# Fitting a nanobody to glycine cleavage system H protein

The nanobody covered a surface of glycine cleavage system H protein made up of acidic strands, a lysine-bearing loop and a small, partly hydrophobic helical patch. All structures and binding outcomes here were computed from modeled complexes, not measured.

Target sequence: MSIPTDRTYSETHEWLKVEGDVLTIGLTSYAVDQLTDVTFAEMQPVGTEIGAGDSIGEVESVKTSSDVYSPVGGEIIEVNDEVESSPEILNSDPFEAGWLVKIKISDQGSLGDAMDAEAYSASIA

Starting nanobody: QVQLQESGGGLEQAGDSLRLSCAASGLTFSNSARGWFRQAPGKEREFVAYISSFSGRTYYTNSVKGRFTISRDNAKNTVYLQMNSLKPEDTAVYYCARIGQFFDYETGTGAAYWGQGTQVTVSS

Predicted starting complex, target first:
């Protein structure tokens, strides 16, 4: 699947989809490819207050671990429990079923610096 | 700027225990994964132990499993390395680091923001 054009992207390989004051975050196919077969995922729970730039979760494979970061501060209001139950969803469908958290934004942080799909595709080429 | 400061090193005898601390300082500190590394004289820096940001998951290089324990206190922004049953081959400068993305447990690739190190010397 190509890089979706309906969202923006961080330098740390999260995709960022804003709807009103809610940010949905997931990992790009590039990030997942660097991890290889994902075996574990855990996000901070609903109700957690986070600061801009904070780690909101972690993802692991057999040999690799990586934090997931948020460019915004706010409250985690949804977590995708299906990814925690079946982390391989990240390998098969990172841009749709593989969404990780939804955050109610209180601090825009670095959201305005995020890349569009063309810029992100260039950064990972 | 975040700075990491190791402390607690010293001269020990084989079989002794020692606890290292790694405190973070600065105005802003993200809750990220941490690692301990060590460098013996004339050798490359090697991975020792890893602790995740919030899940409590840990990983150790084979030579320290069962003897060393990494832990963290997020309220104090501090990571610890409890070193039990010390051996002369544990002699090294011990460094802590913030773990970046795509950290490889076997090689230690992905570590950044190194501390200045604390010397641990174990005599036979």
């Amino acid at each position: 699947m190509s890089i979706p054009t309906d969202r923006t992207y961080s330098e740390t390989h999260e995709w960022l989809k804003v709807e009103g004051d809610v940010l949905t975050i997931g990992l790009t196919s590039y990030a997942v490819d660097q991890l290889t077969d994902v075996t574990f995922a855990e996000m901070q729970p609903v109700g957690t207050e986070i600061g801009a730039g904070d780690s909101i979760g972690e993802v692991e494979s057999v040999k690799t671990s990586s934090d997931v970061y948020s460019p915004v501060g706010g409250e985690i209001i949804e977590v995708n429990d299906e990814v925690e139950s079946s982390p391989e969803i990240l390998n098969s469908d990172p841009f749709e079923a593989g969404w990780l958290v939804k955050i109610k934004i209180s601090d825009q942080g670095s959201l305005g610096d995020a890349m569009d799909a063309e810029a992100y595709s260039a950064s990972i080429a | 700027q975040v700075q990491l400061q190791e402390s607690g090193g010293g001269l020990e005898q084989a079989g002794d225990s020692l606890r290292l601390s790694c405190a973070a300082s600065g105005l802003t500190f993200s809750n990220s994964a941490r690692g301990w590394f060590r460098q013996a004289p004339g050798k490359e820096r090697e991975f020792v132990a890893y602790i995740s940001s919030f899940s409590g998951r840990t990983y150790y290089t084979n030579s320290v499993k069962g003897r060393f324990t990494i832990s963290r206190d997020n309220a104090k922004n501090t990571v610890y390395l409890q070193m039990n049953s010390l051996k002369p081959e544990d002699t090294a400068v011990y460094y802590c680091a913030r773990i970046g993305q795509f950290f490889d447990y076997e090689t230690g690739t992905g570590a950044a923001y190194w501390g200045q190190g604390t010397q641990v010397t174990v005599s036979s």

Numbering runs sequentially along each chain, not by an antibody scheme. Mutations always refer to the binder, and the starting nanobody served as the first lead.

## 1. Ser52Arg/Gly100Leu

Ser52 in CDR2 grazed target Glu58, and Gly100 in CDR3 grazed target Ser65. Applied to this binder, Ser52Arg/Gly100Leu was predicted to be neutral for binding and was not kept. Arg52 formed a salt bridge with target Glu58, and the Leu100 backbone hydrogen-bonded to target Tyr69. Lost packing by binder Arg57 and Gln101 may have offset these gains.

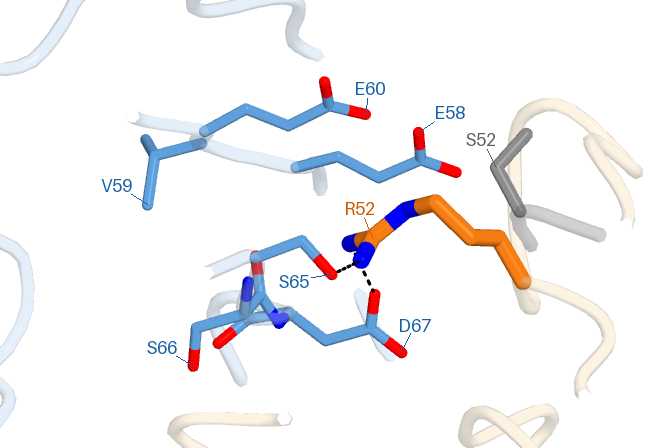
Ser52Arg near target Glu58, Glu60 and Ser65, with the old side chain gray, the new one orange and target residues blue. Here and below, any dashes link polar atoms that lie close in one sampled model; some don't hold up in repeat predictions, and the text doesn't count them.

## 2. Ser53Asp/Ile99Tyr/Tyr105Glu

Ser53 in CDR2 lay near target Glu58 and Asp67, and Ile99 in CDR3 near target Tyr69. Tyr105, also in CDR3, hydrogen-bonded to target Glu60 and packed along target Lys63 to Ser65. The predicted verdict was a large setback. No reliable complex emerged, perhaps because the new carboxylates faced an already acidic surface.

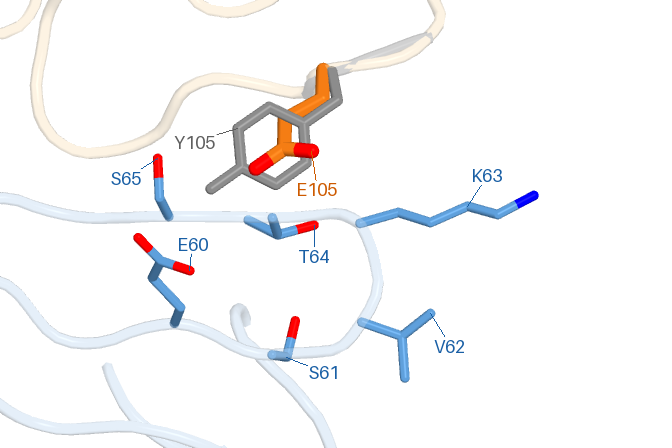
Tyr105Glu beside target Glu60 to Ser65.

## 3. Phe54Leu/Ser55Asp

In CDR2, Phe54 rested on target Glu42, Met43, Gln44, Gly57 and Glu58, while Ser55 hydrogen-bonded to that same Glu58. Set against the current lead, the variant's predicted binding was inferior. Neither replacement held a lasting contact, and binder Arg34 and Arg98 formed new salt bridges, suggesting a shifted pose. Ring loss and charge repulsion could both have contributed.

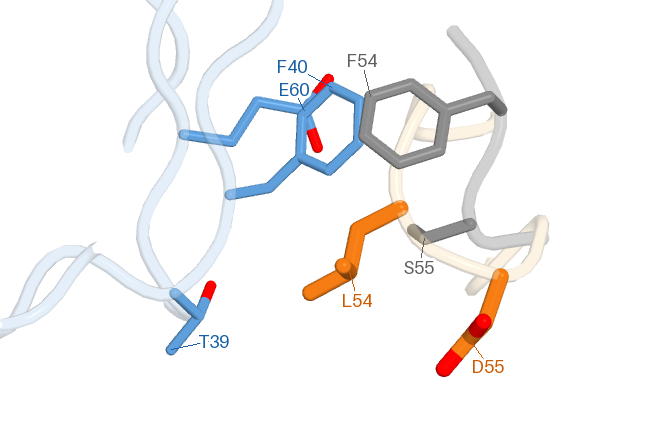
Phe54Leu/Ser55Asp near target Thr39, Phe40 and Glu60, with the old binder laid onto the new pose.

## 4. Phe102Met/Asp104Pro

In CDR3, Phe102 nestled against target His13, Ala31, Gln34 and Leu35 and paired backbones with target Ser65. Asp104 brushed target Lys63. The variant's modeled grip was looser than before. Met102 still reached target Ala31 and Leu35 but lost the rest of those contacts, and Pro104 made no stable contact. A flexible chain probably filled the patch less well than a ring.

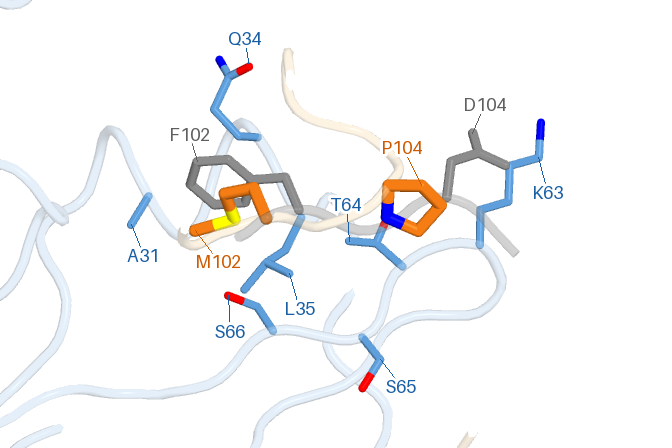
Phe102Met/Asp104Pro with target Ala31, Gln34, Leu35 and Lys63 to Ser66.

## 5. Ser55Ala/Phe102Ser

These mutations removed the Ser55 hydroxyl from target Glu58 and the Phe102 ring from the target's helical patch. Per the model, binding moved downward. Both new residues only skimmed the target, and a new salt bridge from binder Asp104 to target Lys63 apparently could not replace the lost hydrogen bonds and packing.

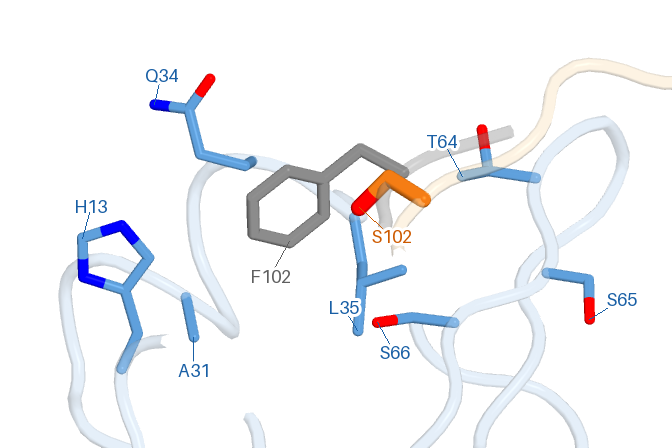
Phe102Ser with target His13, Ala31, Gln34 and Leu35.

## 6. Asn31Leu/Gln101Leu

Asn31 in CDR1 grazed target Ser55. Gln101 in CDR3 packed on target Thr12 and Tyr69 and hydrogen-bonded to the former's backbone. Asn31Leu/Gln101Leu was predicted to be beneficial and became the current lead. Leu31 packed on target Asp54 and paired backbones with target Ser55, while Leu101 kept the packing without the hydrogen bond. Either better CDR1 seating or a more hydrophobic neighbor for target Tyr69 could have helped.

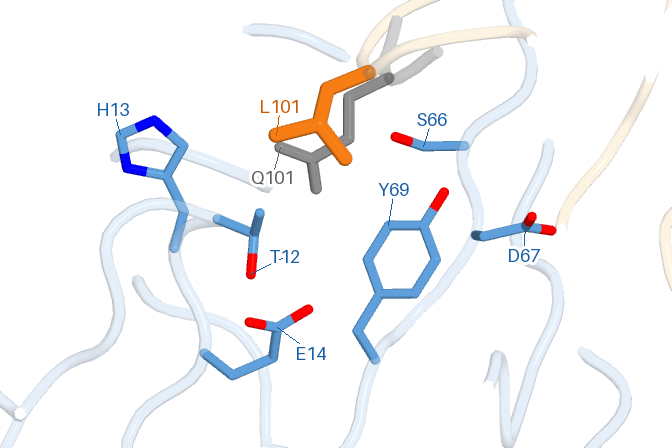
Gln101Leu beside target Thr12 and Tyr69.

## 7. Phe29Lys/Phe54Tyr/Tyr105Thr

Phe29 in CDR1 brushed target Asp54, Phe54 covered the patch around target Met43, and Tyr105 lined the target's Lys63 loop. In summary, the prediction was a large setback. Lys29 made little contact, Tyr54 gained hydrogen bonds but left target Met43 and Ile56, and Thr105 gave up the loop packing. Binder Leu31 also disengaged, so the damage may have been spread across all three CDRs.

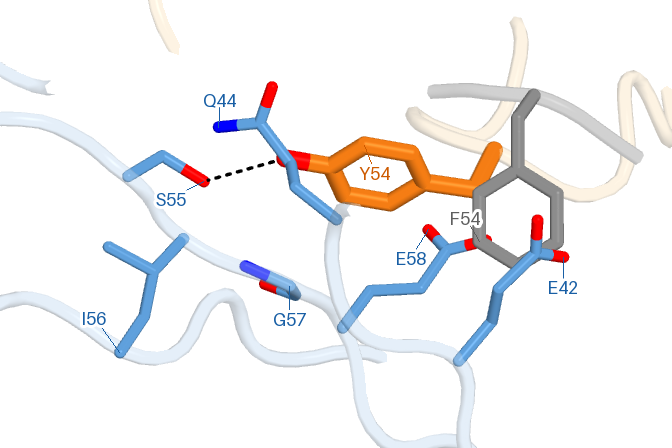
Phe54Tyr near target Glu42, Gln44 and Ser55 to Glu58, with the old binder laid onto the new pose.

## 8. Ser52Gln/Tyr59Gly/Tyr105Met

Ser52 lay close to target Glu58, Tyr59 in CDR2 packed against and hydrogen-bonded to target Glu60, and Tyr105 lined the target's Lys63 loop. Compared with the current lead, predicted binding was far inferior. The variant had no dependable pose, so blaming the loss of both tyrosines remains conjecture.

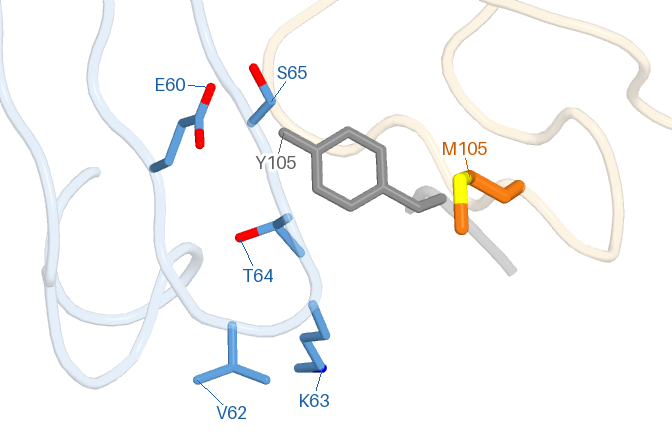
Tyr105Met near target Glu60 and Val62 to Ser65, with the variant laid onto the earlier design's pose.

## 9. Tyr105Arg

Tyr105 packed along target Lys63 to Ser65, hydrogen-bonding to that serine and to the lysine's backbone. The variant's predicted grip was much tighter than before, and it became the current lead. Arg105 kept those hydrogen bonds, added others to the backbone of target Ser61, Val62 and Thr64, and formed a salt bridge with target Glu60. A long, positively charged hydrogen-bond donor likely suited this loop's carbonyls and acidic surroundings.

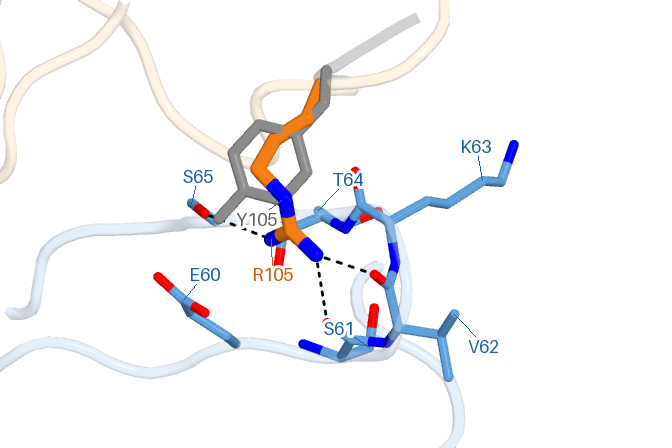
Tyr105Arg against target Glu60 to Ser65.

## 10. Leu31Ser/Thr109Tyr

Leu31 packed on and hydrogen-bonded to target Asp54 and Ser55, whereas Thr109 in CDR3 had no lasting contact. Modeled binding moved downward. Ser31 merely grazed target Ser55, binder Ser30 and Ser32 lost their packing, and Tyr109 found no partner. CDR1 seemed to loosen, though either mutation could have been responsible.

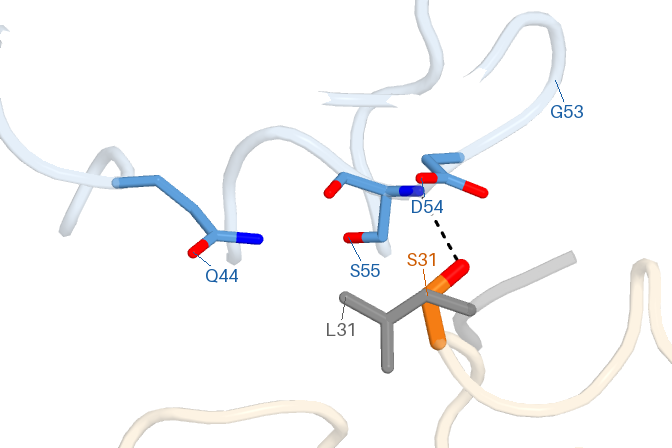
Leu31Ser near target Gly53, Asp54 and Ser55.

## 11. Arg34Phe

Arg34 in CDR1 had no stable contact with the target. Applied to the current lead, Arg34Phe was predicted to be detrimental. Phe34 made no such contact either, but binder Leu31 lost its backbone hydrogen bonds to target Asp54 and Ser55, suggesting an indirect effect on the loop's position.

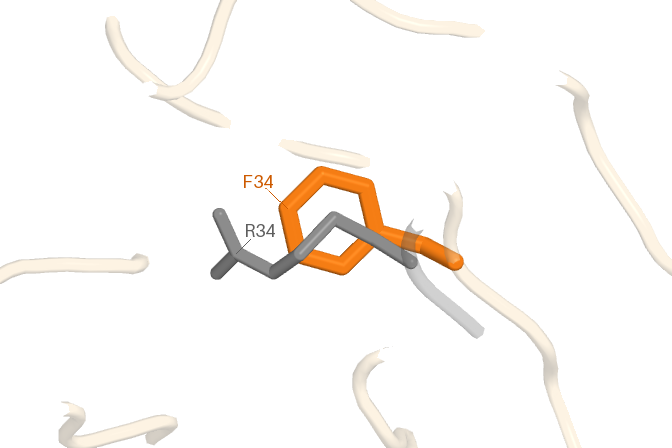
Arg34Phe, with no target residue close enough to be drawn.

## 12. Ser55Tyr/Tyr59Arg

In CDR2, Ser55 hydrogen-bonded to target Glu58 and Tyr59 to target Glu60. The computed result was a large setback. Arg59 formed a salt bridge with target Glu60, but Tyr55 left target Glu58 for Glu42 and Met43, and binder Leu31 lost its backbone bonds. Disrupting these anchors probably cost more than the added charge returned.

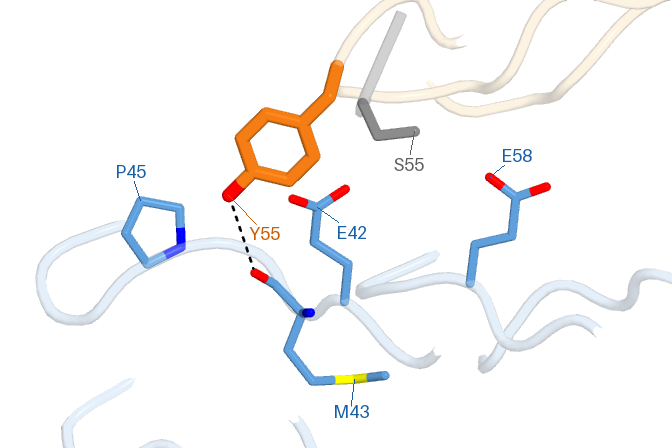
Ser55Tyr with target Glu42, Met43 and Glu58.

## 13. Leu31Ser/Arg34Phe/Ala112Ile

Leu31 held target Asp54 and Ser55, while neither Arg34 nor Ala112 in CDR3 kept a target contact. Set against the current lead, the variant's predicted binding was superior, and it took over as lead. Ser31 packed on both target residues and hydrogen-bonded to the Ser55 backbone, and binder Ser53 regained a bond to target Glu58. Phe34 and Ile112 stayed off the interface.

The contacts do not explain why mutations from two losing variants succeeded here. They may have reshaped the loops together, but Ala112Ile was never tested alone.

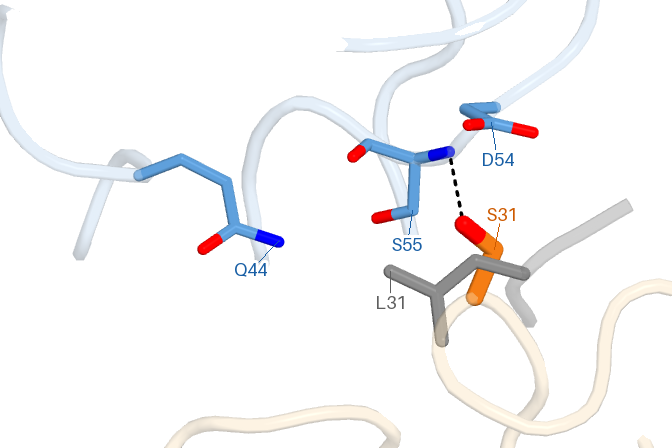
Leu31Ser near target Gln44, Asp54 and Ser55.

## 14. Phe54Tyr/Gly100Leu/Arg105Tyr

Phe54 spanned target Glu42 to Gln44 and Ile56 to Glu58, Gly100 grazed target Ser65, and Arg105 bonded along the target's Lys63 loop. The modeled grip was much looser than before. Leu100 packed on target Tyr69, but Tyr54 retained only target Glu42 and Gln44, and Tyr105 lacked arginine's extra backbone bonds. Undoing the gain of variant 9 likely contributed.

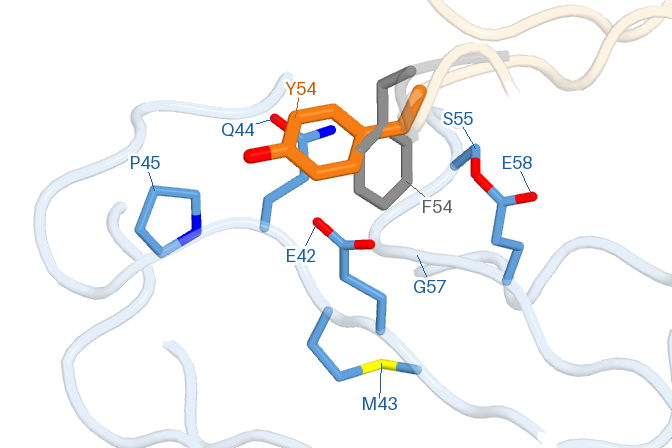
Phe54Tyr with target Glu42 to Pro45, Gly57 and Glu58.

## 15. Ser31Asn

Ser31 packed on target Asp54 and Ser55 and hydrogen-bonded to the latter's backbone. Per the model, restoring the original asparagine moved binding downward. Asn31 kept the packing but bonded to target Asp54 instead, and binder Ser52 lost its bond to target Glu58. The backbone link, which both leucine and serine could make, may have positioned the binder better.

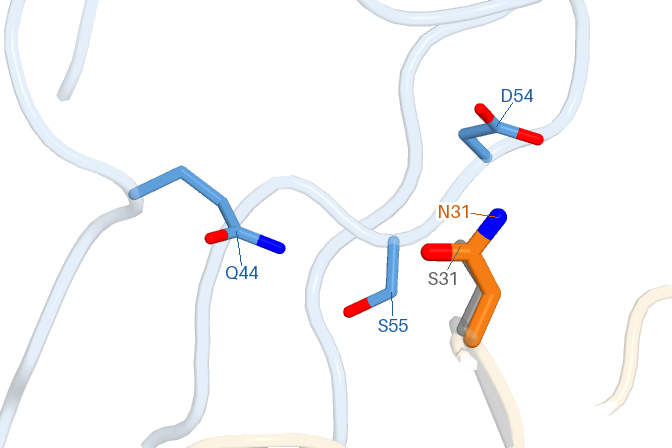
Ser31Asn beside target Gln44, Asp54 and Ser55.

## 16. Arg57Trp/Arg105Gln

Arg57 in CDR2 packed on target Phe40 and formed a salt bridge with target Glu60, while Arg105 held the target's Lys63 loop. Arg57Trp/Arg105Gln was predicted to be severely detrimental. No trustworthy pose was found, plausibly because both positive charges had been withdrawn from an acidic surface.

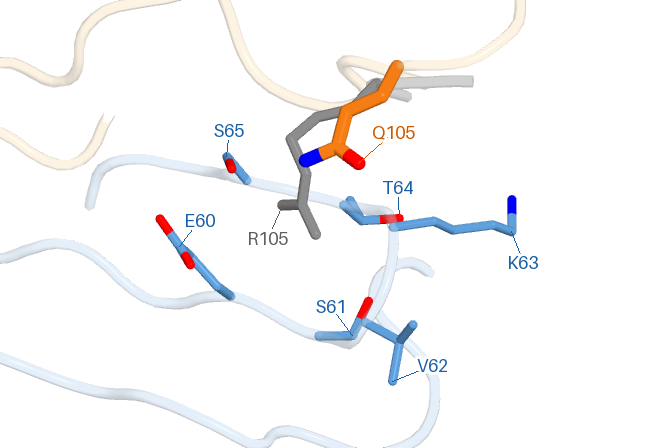
Arg105Gln near target Glu60 to Ser65, with the variant laid onto the earlier design's pose.

## 17. Ser52Asn

In the current lead, Ser52 hydrogen-bonded to target Glu58. The prediction for Ser52Asn was a large setback. Asn52 still bonded there, but binder Ser53 lost its bonds to that glutamate and binder Ser31 lost its link to the target Ser55 backbone. The amide probably disturbed the surrounding network. Size alone seems an insufficient explanation, since arginine was tolerated in variant 1.

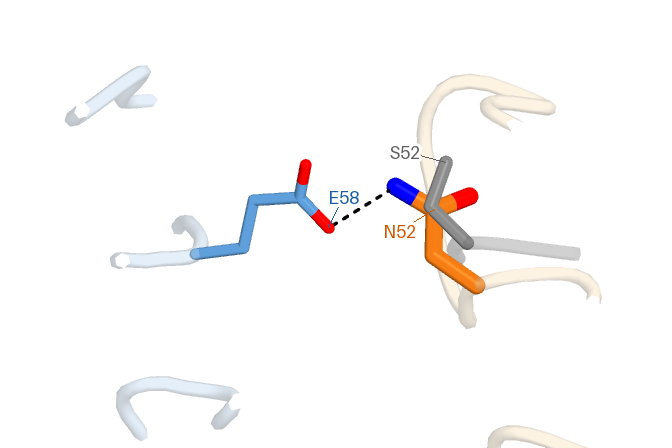
Ser52Asn beside target Glu58.

## 18. Ser55Phe/Gly100Arg/Leu101Asp

Ser55 hydrogen-bonded to target Glu58, Gly100 grazed target Ser65, and Leu101 packed on target Thr12 and Tyr69. Against the current lead, modeled binding was inferior. Phe55 added packing around target Phe40 and Met43, and the Arg100 backbone bonded to target Tyr69. Those gains were probably outweighed as the serine hydroxyl disappeared, Asp101 made only glancing contact and binder Ser31 let go.

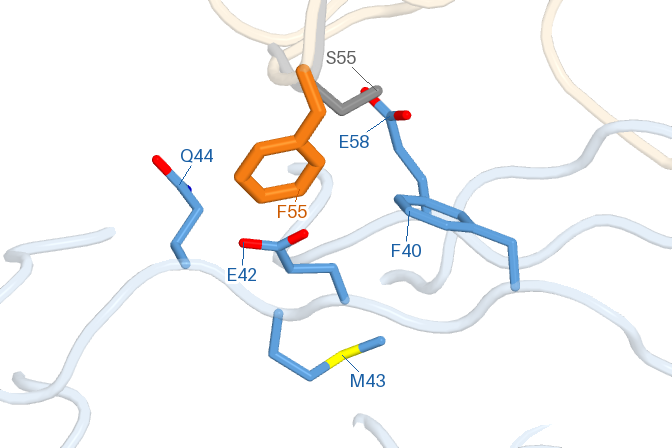
Ser55Phe with target Phe40, Glu42 to Gln44 and Glu58.

## What the target wants from a binder

Variant 13 was the best design overall. It differed from the start by Asn31Ser/Arg34Phe/Gln101Leu/Tyr105Arg/Ala112Ile and was predicted to bind far better, with a confidently modeled interface.

Final nanobody: QVQLQESGGGLEQAGDSLRLSCAASGLTFSSSAFGWFRQAPGKEREFVAYISSFSGRTYYTNSVKGRFTISRDNAKNTVYLQMNSLKPEDTAVYYCARIGLFFDRETGTGAIYWGQGTQVTVSS

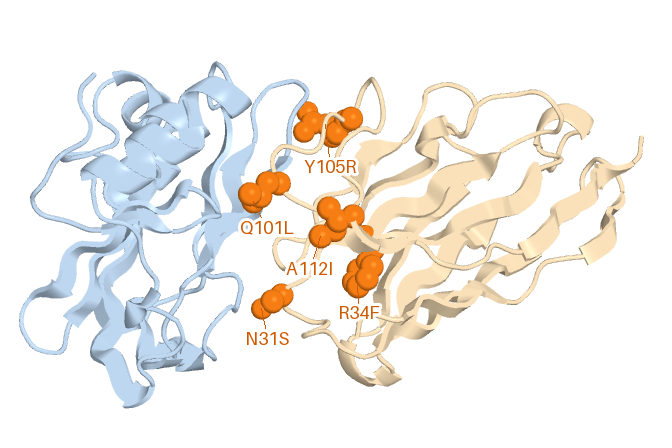
The final complex, with the target pale blue, the binder pale orange and side chains that differ from the start as orange spheres.

The predictions favored arginine at binder position 105 most clearly, where it hydrogen-bonded along the backbone of the target's Lys63 loop. Its salt bridge to target Glu60 was absent from the final model, where binder Arg57 and Tyr59 held that glutamate. Binder serines 52, 53 and 55 supplied hydrogen bonds to target Glu58.

For packing, the models favored phenylalanine at binder position 54, over target Met43 and Ile56, and at 102, against the target's helical patch, with Leu101 beside target Tyr69. These preferences came from combined mutations and are less certain. Binder position 31 did best when bonded to the target Ser55 backbone, and serine succeeded there in the company of Phe34 and Ile112.

The predictions disfavored new acidic residues facing this surface, smaller side chains in place of the interface phenylalanines, tyrosine at binder position 54, and replacements that disturbed the serines around target Glu58. An added salt bridge or ring did not raise predicted binding when these existing contacts were lost.